The target is a lipoyl-binding domain-containing protein from an Anaerolineae bacterium.

Target sequence: MAELKSVRLVNLHPRMDDSVLIDWLKQEGDLVRCGESLYIVETRKGVFEVPSEFDGRIARLLVGRGASVVPGQELALIELVA

Starting nanobody, numbered sequentially along the chain: QVQLVESGGGLVQAGGSLRLSCAVSGRTSGVKAVGWFRQAPGKEREFVAGIALEDGIKYVADSAKGRFTISRDNAKNSVYLQMDSLKPEDTALYYCAATDTSELETLDDPTYYLYWGQGTQVTVSS

Computed backbone of the complex, before any changes:
């Protein structure tokens, strides 16, 4: 049985409450490897490109380009590949 | 104990591209992040981009957003700065630097970087 994992916005630095998801570097259905860049977020300190923590398939993207986001917010679901 | 050597600078026309390389050698096990900084004559040293080596998170300054990309090659112990759509205001001496802190909020602060390269000159003509 495939296991789903939540991709949550990492806590990059204090006071990220005005952060914006700039873009996704993968689409639903794409394979992603751990360490491969997955999303771009803009915070008050700058632009961060964040890699996947998991090897898997993008099951669902929960937030769209330009959405306001906060640390810990669920951004996507990845189906782990065994 | 950690040595950094930049290469790839030169003269380029506005709108052009350059790829800078930073070769990291020595006792690298304590290196947690590598950053690129630049300094134009008469200006303060400015953060350009950085990469946290453990988790691969990249941080790009607003001035470089959309134009510069930082990357690394684990096999070669090298970090790269791809610079596209270059402008005359990008003219500067570019340094790579290494830090032993894993705190992302400090990646843009040169005072946290312990080891510095000699720099490579980038000149962008109009």
């Amino acid at each position: 049985m495939a296991e789903l994992k939540s991709v949550r916005l990492v806590n990059l630095h204090p006071r990220m409450d005005d952060s914006v998801l700039i873009d996704w570097l993968k689409q639903e259905g794409d394979l992603v490897r751990c360490g491969e860049s997955l999303y771009i977020v803009e915070t008050r300190k700058g632009v961060f490109e964040v890699p996947s923590e998991f090897d898997g398939r993008i099951a669902r993207l929960l937030v769209g380009r330009g959405a306001s986001v906060v640390p810990g917010q669920e951004l996507a679901l990845i189906e782990l590949v065994a | 104990q950690v040595q950094l050597v930049e290469s790839g600078g030169g003269l380029v026309q506005a709108g052009g591209s350059l790829r800078l390389s930073c070769a990291v050698s020595g006792r690298t096990s304590g290196v947690k992040a590598v950053g690129w900084f630049r300094q134009a004559p008469g200006k303060e040293r400015e953060f350009v981009a950085g990469i946290a080596l453990e988790d691969g998170i990249k941080y790009v300054a607003d001035s470089a957003k959309g134009r510069f990309t930082i990357s690394r090659d684990n096999a070669k112990n090298s970090v790269y700065l791809q610079m596209d759509s270059l402008k005359p205001e990008d003219t500067a001496l570019y340094y790579c630097a290494a830090t032993d802190t894993s705190e992302l909020e400090t990646l843009d602060d040169p005072t946290y970087y312990l080891y510095w390269g000699q720099g490579t000159q980038v000149t962008v003509s109009s």

All structures and binding effects here are computed predictions, not measurements.

With the starting nanobody as the baseline, D55T and Y59W in CDR2 raise predicted affinity. The start has no reliable placement on the target, but now W59 rests against target K45 and F48 and hydrogen-bonds to the K45 backbone, while T55 grazes target P51. Tryptophan's broad ring and NH donor suit that spot, though neither swap is tested alone. This candidate becomes the parent.

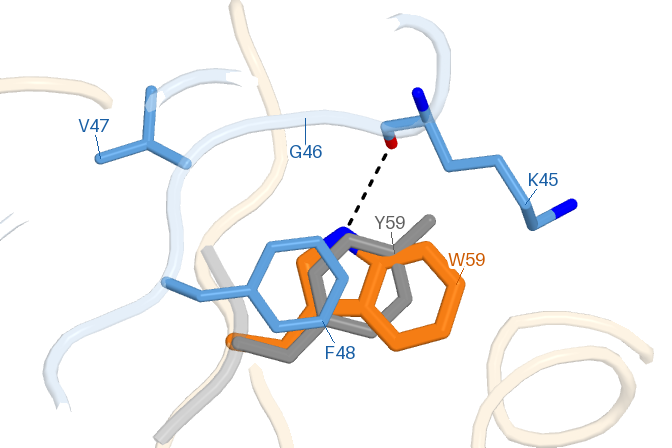
Y59W beside target K45, V47 and F48, with the old side chain gray, the new one orange and target residues blue. In every panel, a dashed line is a polar contact in that particular model; some don't hold up in repeat predictions, and the text doesn't count them.

Once G56S in CDR2 and D108A in CDR3 are introduced, the modelled interaction weakens. In the parent, G56 brushes target E49 and P51, and D108 forms a salt bridge with target K45. Alanine cannot make that bridge, which may be why the candidate has no settled pose. The parent stays.

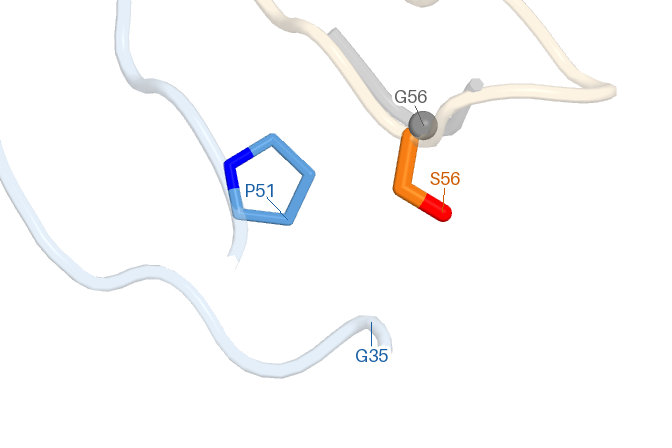
G56S near target G35 and P51.

The model suggests that L104F and D108E, both in CDR3, leave affinity far lower than before. L104 lies against target L12 in the parent, and the swaps enlarge both that side chain and the partner of target K45. Crowding is plausible, but the new placement is too uncertain to confirm it. Neither is kept.

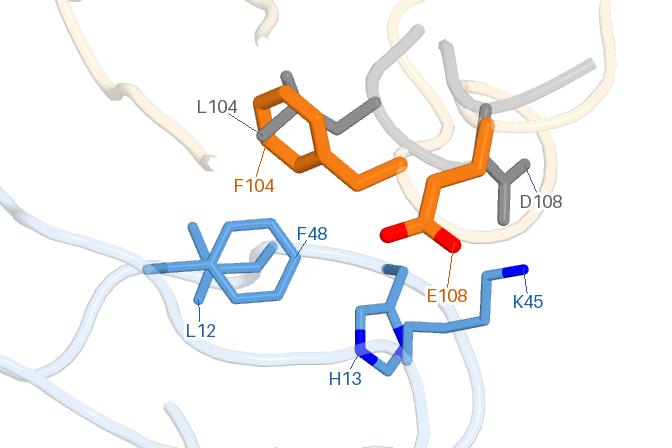
L104F and D108E with target L12, H13, K45 and F48.

For T55H with K58Y in CDR2, the predicted effect on binding is strongly unfavorable. T55 contributes little contact, but K58 lies along target E49, pairing with it through both a backbone hydrogen bond and a salt bridge. Tyrosine removes the positive charge, a possible reason no convincing complex emerges. Both are dropped.

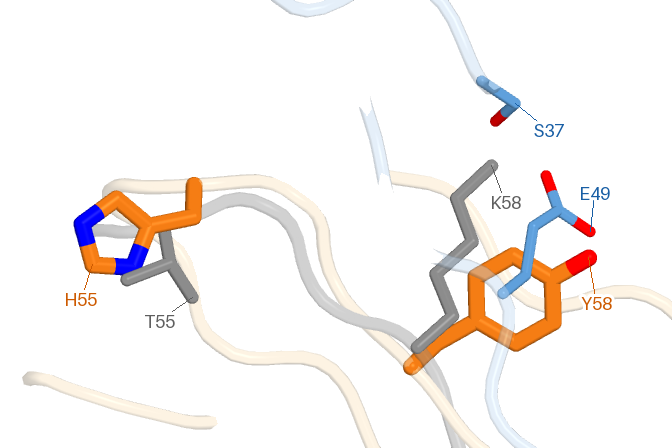
K58Y and T55H laid onto the parent's pose, near target S37 and E49.

Relative to the parent, I57V in CDR2 and D108F sharply lower predicted affinity. Valine shortens the side chain that meets target L12, and phenylalanine removes the acid facing target K45. Either could account for the now uncertain docking, and the parent stands.

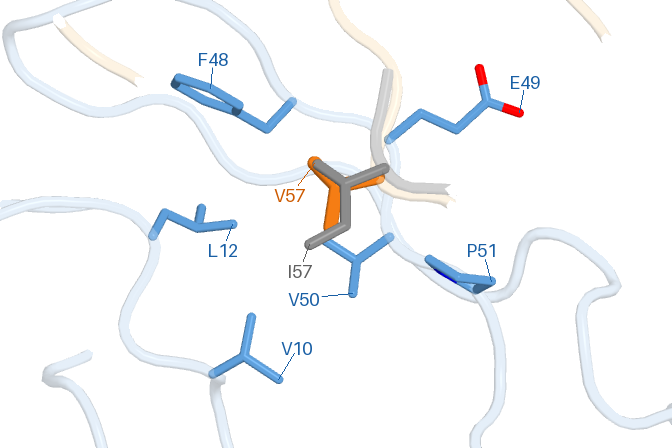
I57V among target L12, F48, V50 and P51.

Once T55E, W59Y and D108E go in, the modelled interaction weakens greatly. Tyrosine probably cannot reproduce tryptophan's hydrogen bond to the target K45 backbone, while the glutamates alter the residues beside target P51 and K45. Without a dependable pose the blame cannot be divided, and all three are discarded.

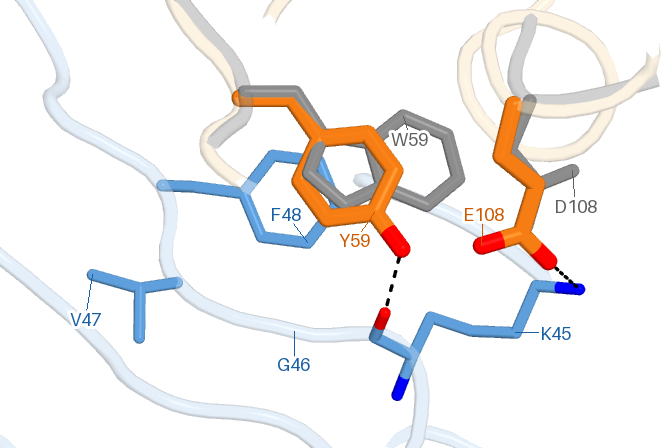
W59Y and D108E beside target K45 through F48.

The model suggests that D108E alone leaves affinity far lower. Glutamate keeps the charge that pairs with target K45 and adds just one methylene, yet the binder loses its defined placement. Reach or loop geometry seems to matter beyond charge, and this swap could suffice to explain the earlier losses that include it. D108 stays.

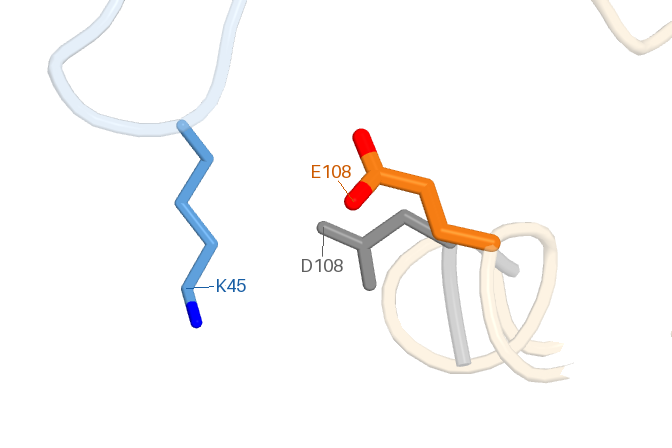
D108E next to target K45.

The computed call on G56D, I57Y and W59F is strongly unfavorable. Aspartate puts an acid near target E49, tyrosine adds bulk by target L12, and phenylalanine lacks the NH that bonds to the target K45 backbone. Each is a plausible cost, but no clear pose is available to check. The parent is retained.

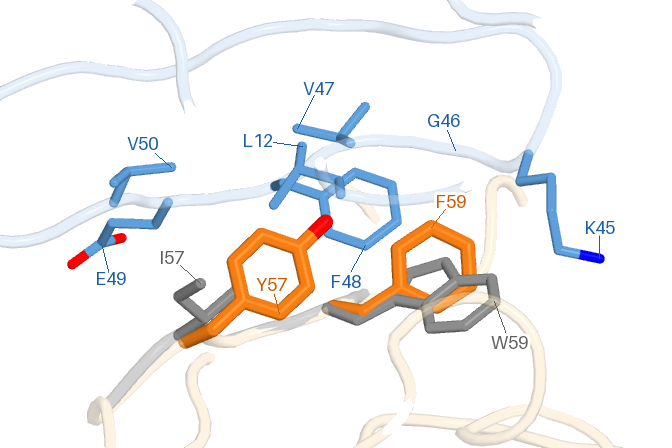
W59F and I57Y laid onto the parent's pose, with target L12, K45 and F48.

Against the parent, I57A and L104S cut predicted affinity steeply. Both original side chains lean on target L12, and both replacements are much smaller. Stripping that nonpolar cover may be what leaves the docking unresolved. Neither carries forward.

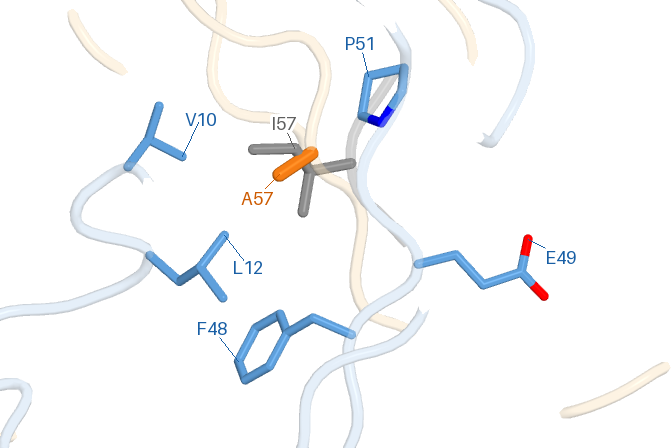
I57A near target L12, F48 and P51.

With I57F and W59Q in place, the modelled interaction becomes much weaker. A rigid ring replaces the isoleucine at target L12, and glutamine, although it can donate a hydrogen bond, lacks the flat face that tryptophan offers target K45 and F48. Either might undo the fit, and the candidate, with no trustworthy pose, is set aside.

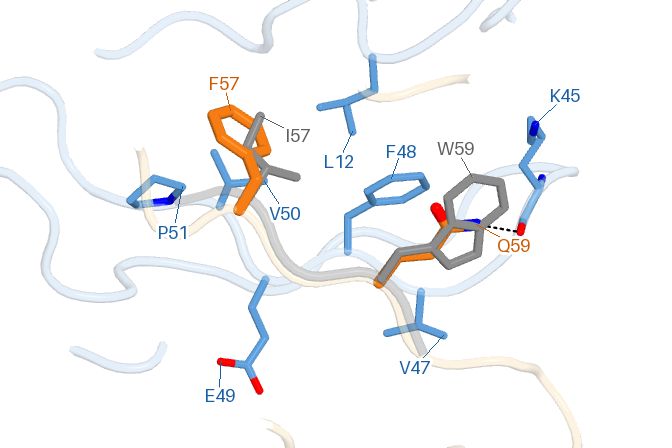
I57F and W59Q with target L12, K45, F48 and V50.

The model suggests that I57L leaves affinity about where it was. Isoleucine contacts target L12, whereas leucine also reaches target F48, V50 and P51, and binder framework residue K65 comes to rest against target E42. Leucine appears to fit this hydrophobic patch, but the added contacts bring no clear gain, so the parent keeps I57.

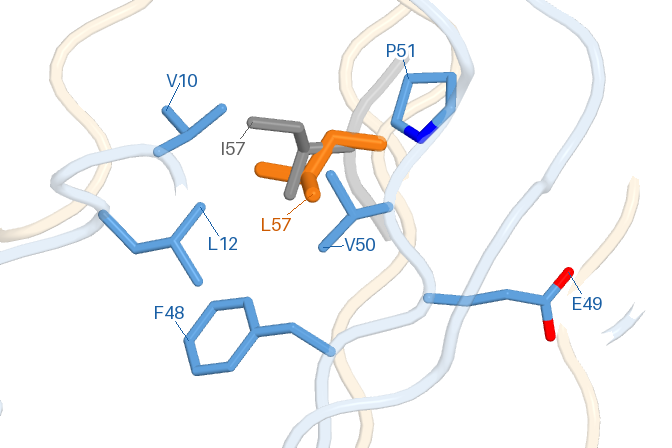
I57L among target L12, F48, V50 and P51.

For G56L with K58H, the prediction is strongly unfavorable. Leucine adds bulk where glycine skims target E49 and P51, and histidine, short and mostly uncharged, is a poor stand-in for the lysine bridging to E49. Both may contribute to the loss of a defined pose, and both are dropped.

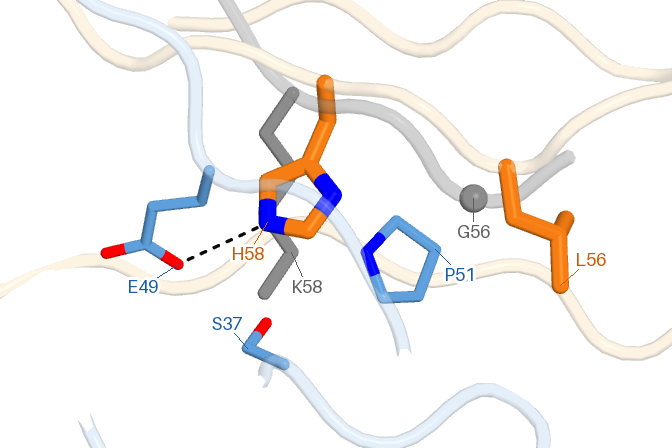
K58H and G56L near target S37, E49 and P51.

Taking the parent as the baseline, L104N, E105F and D108F in CDR3 lower predicted affinity. The original residues meet target L12, P14 and K45 respectively, and their replacements cannot be placed reliably. The contacts do not explain why this loss is milder than that of D108E alone. The parent is unchanged.

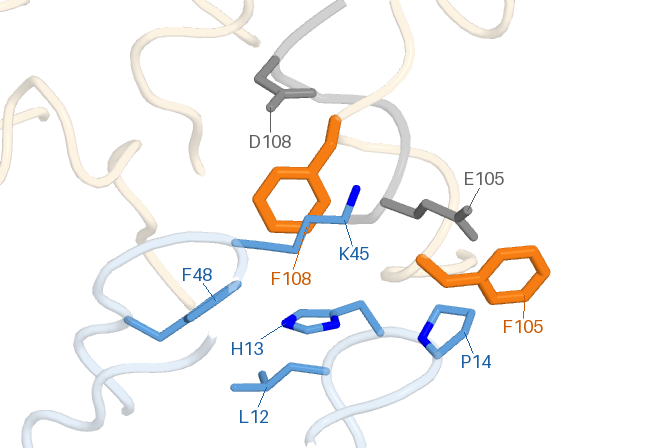
E105F and D108F with target H13, P14 and K45.

Once I57T, L104G and D108W are introduced, the modelled interaction weakens severely. The first two withdraw hydrophobic surface from target L12, and tryptophan replaces the salt bridge partner of target K45 with a large neutral ring. Those changes probably underlie the uncertain docking, and none is kept.

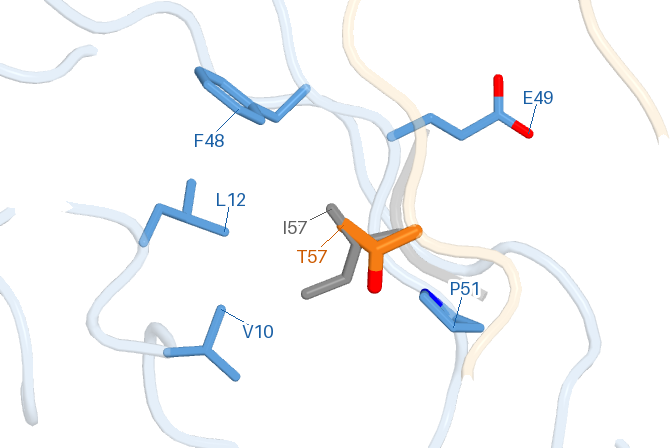
I57T laid onto the parent's pose, near target L12, F48 and P51.

The model puts affinity far lower with T55F and I57A. Alanine again trims the side chain facing target L12, and a larger residue near target P51 apparently cannot compensate, or does harm of its own. No firm placement results, so the parent stays.

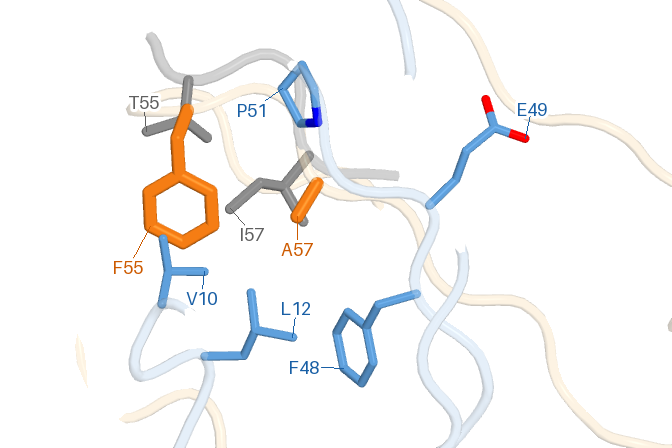
I57A and T55F beside target L12, F48 and P51.

The computed call on G56S, I57L and E105Q is favorable. S56 keeps the light touch on target E49 and P51 and adds G35, while L57 again extends from target L12 to F48, V50 and P51. Q105 still sits against target P14, sheds a negative charge and gains a backbone hydrogen bond to target K45. Since I57L alone is neutral, the gain likely involves the other swaps or the combination. This is the new parent.

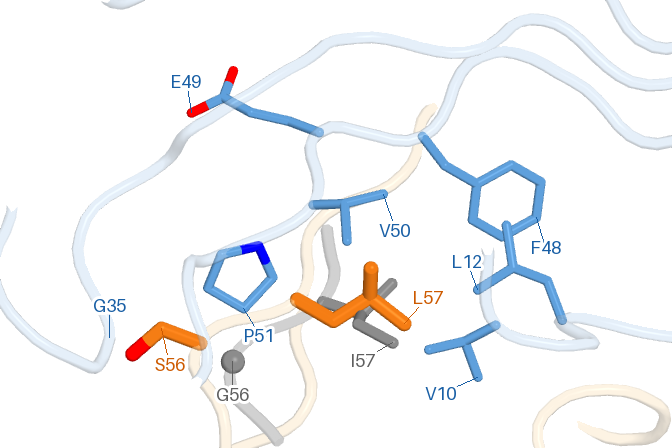
I57L and G56S with target L12, G35, F48, V50 and P51.

Compared with that parent, K58R and D108E greatly lower predicted affinity. Both preserve charge while lengthening the partners of target E49 and K45, and the pose becomes unreliable. D108E is damaging by itself in the earlier parent, so arginine cannot be judged separately. Neither is adopted.

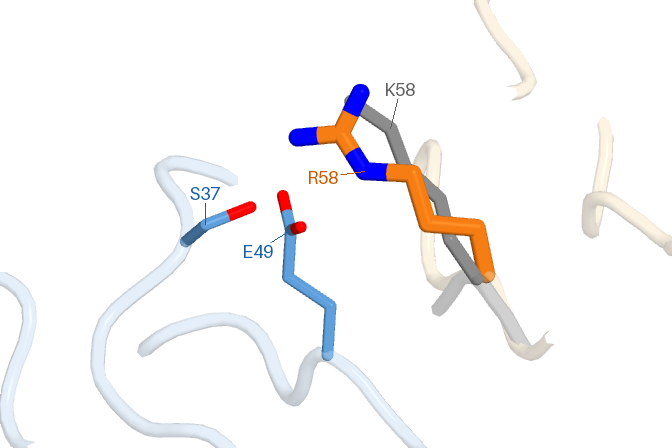
K58R laid onto the parent's pose, near target S37 and E49.

Once Y113K is introduced in CDR3, the modelled interaction strengthens greatly. Neither tyrosine nor lysine touches the target consistently, and the binder actually loses the L104 contact with target L12 and the D108 bridge to target K45. The contacts do not explain the gain, though an indirect effect on loop shape or overall charge is possible. The swap is kept.

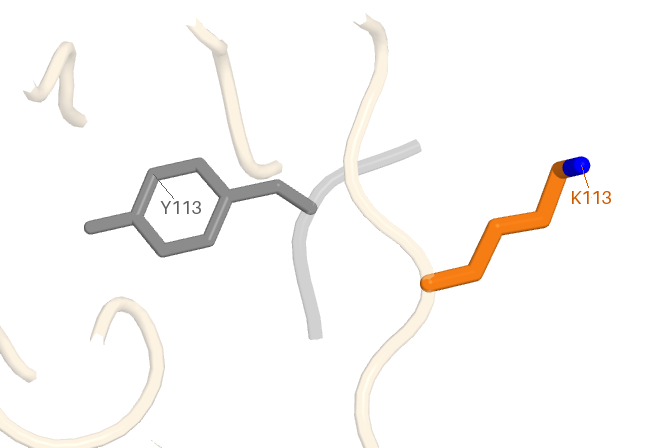
Y113K, with the old binder laid onto the new pose and no target residue close enough to draw.

The best design carries D55T, G56S, I57L, Y59W, E105Q and Y113K, and is predicted to bind far better than the start, with a confidently modelled interface.

Final sequence: QVQLVESGGGLVQAGGSLRLSCAVSGRTSGVKAVGWFRQAPGKEREFVAGIALETSLKWVADSAKGRFTISRDNAKNSVYLQMDSLKPEDTALYYCAATDTSELQTLDDPTYKLYWGQGTQVTVSS

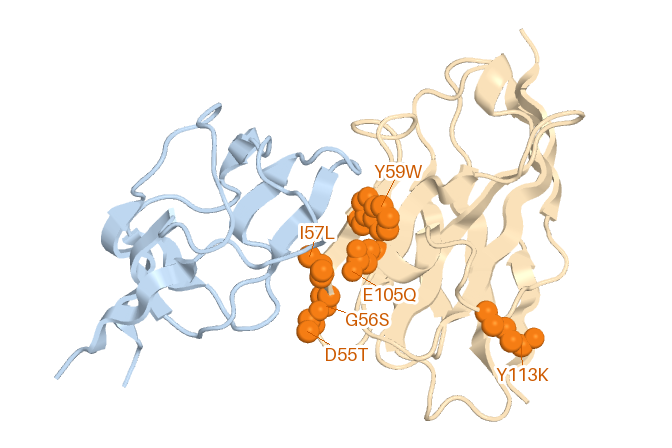
The whole final complex, with the target pale blue, the binder pale orange and side chains that differ from the start as orange spheres.

The predictions favor a binder whose CDR2 and adjoining framework run along the target's V47 to P51 strand, with binder K58 and V60 pairing backbone to backbone with target E49 and V47. On the binder, position 57 suits leucine or isoleucine against target L12, position 58 a lysine for the charge of target E49, and position 59 a tryptophan over target K45 and F48. Framework K65 contacts target V47 and bridges to target E42, while binder D62 sits near that same acid, a possible repulsion left untested.

In CDR3, the predictions favor the combination of Q105, which ends up against target H13, and K113 away from the interface, with L104 and D108 retained even though their earlier contacts are gone. The clearest swap to avoid is D108E. Candidates that shrink position 57 or make it aromatic, or replace K58, W59 or L104, are also predicted to bind worse, although those swaps always come with others.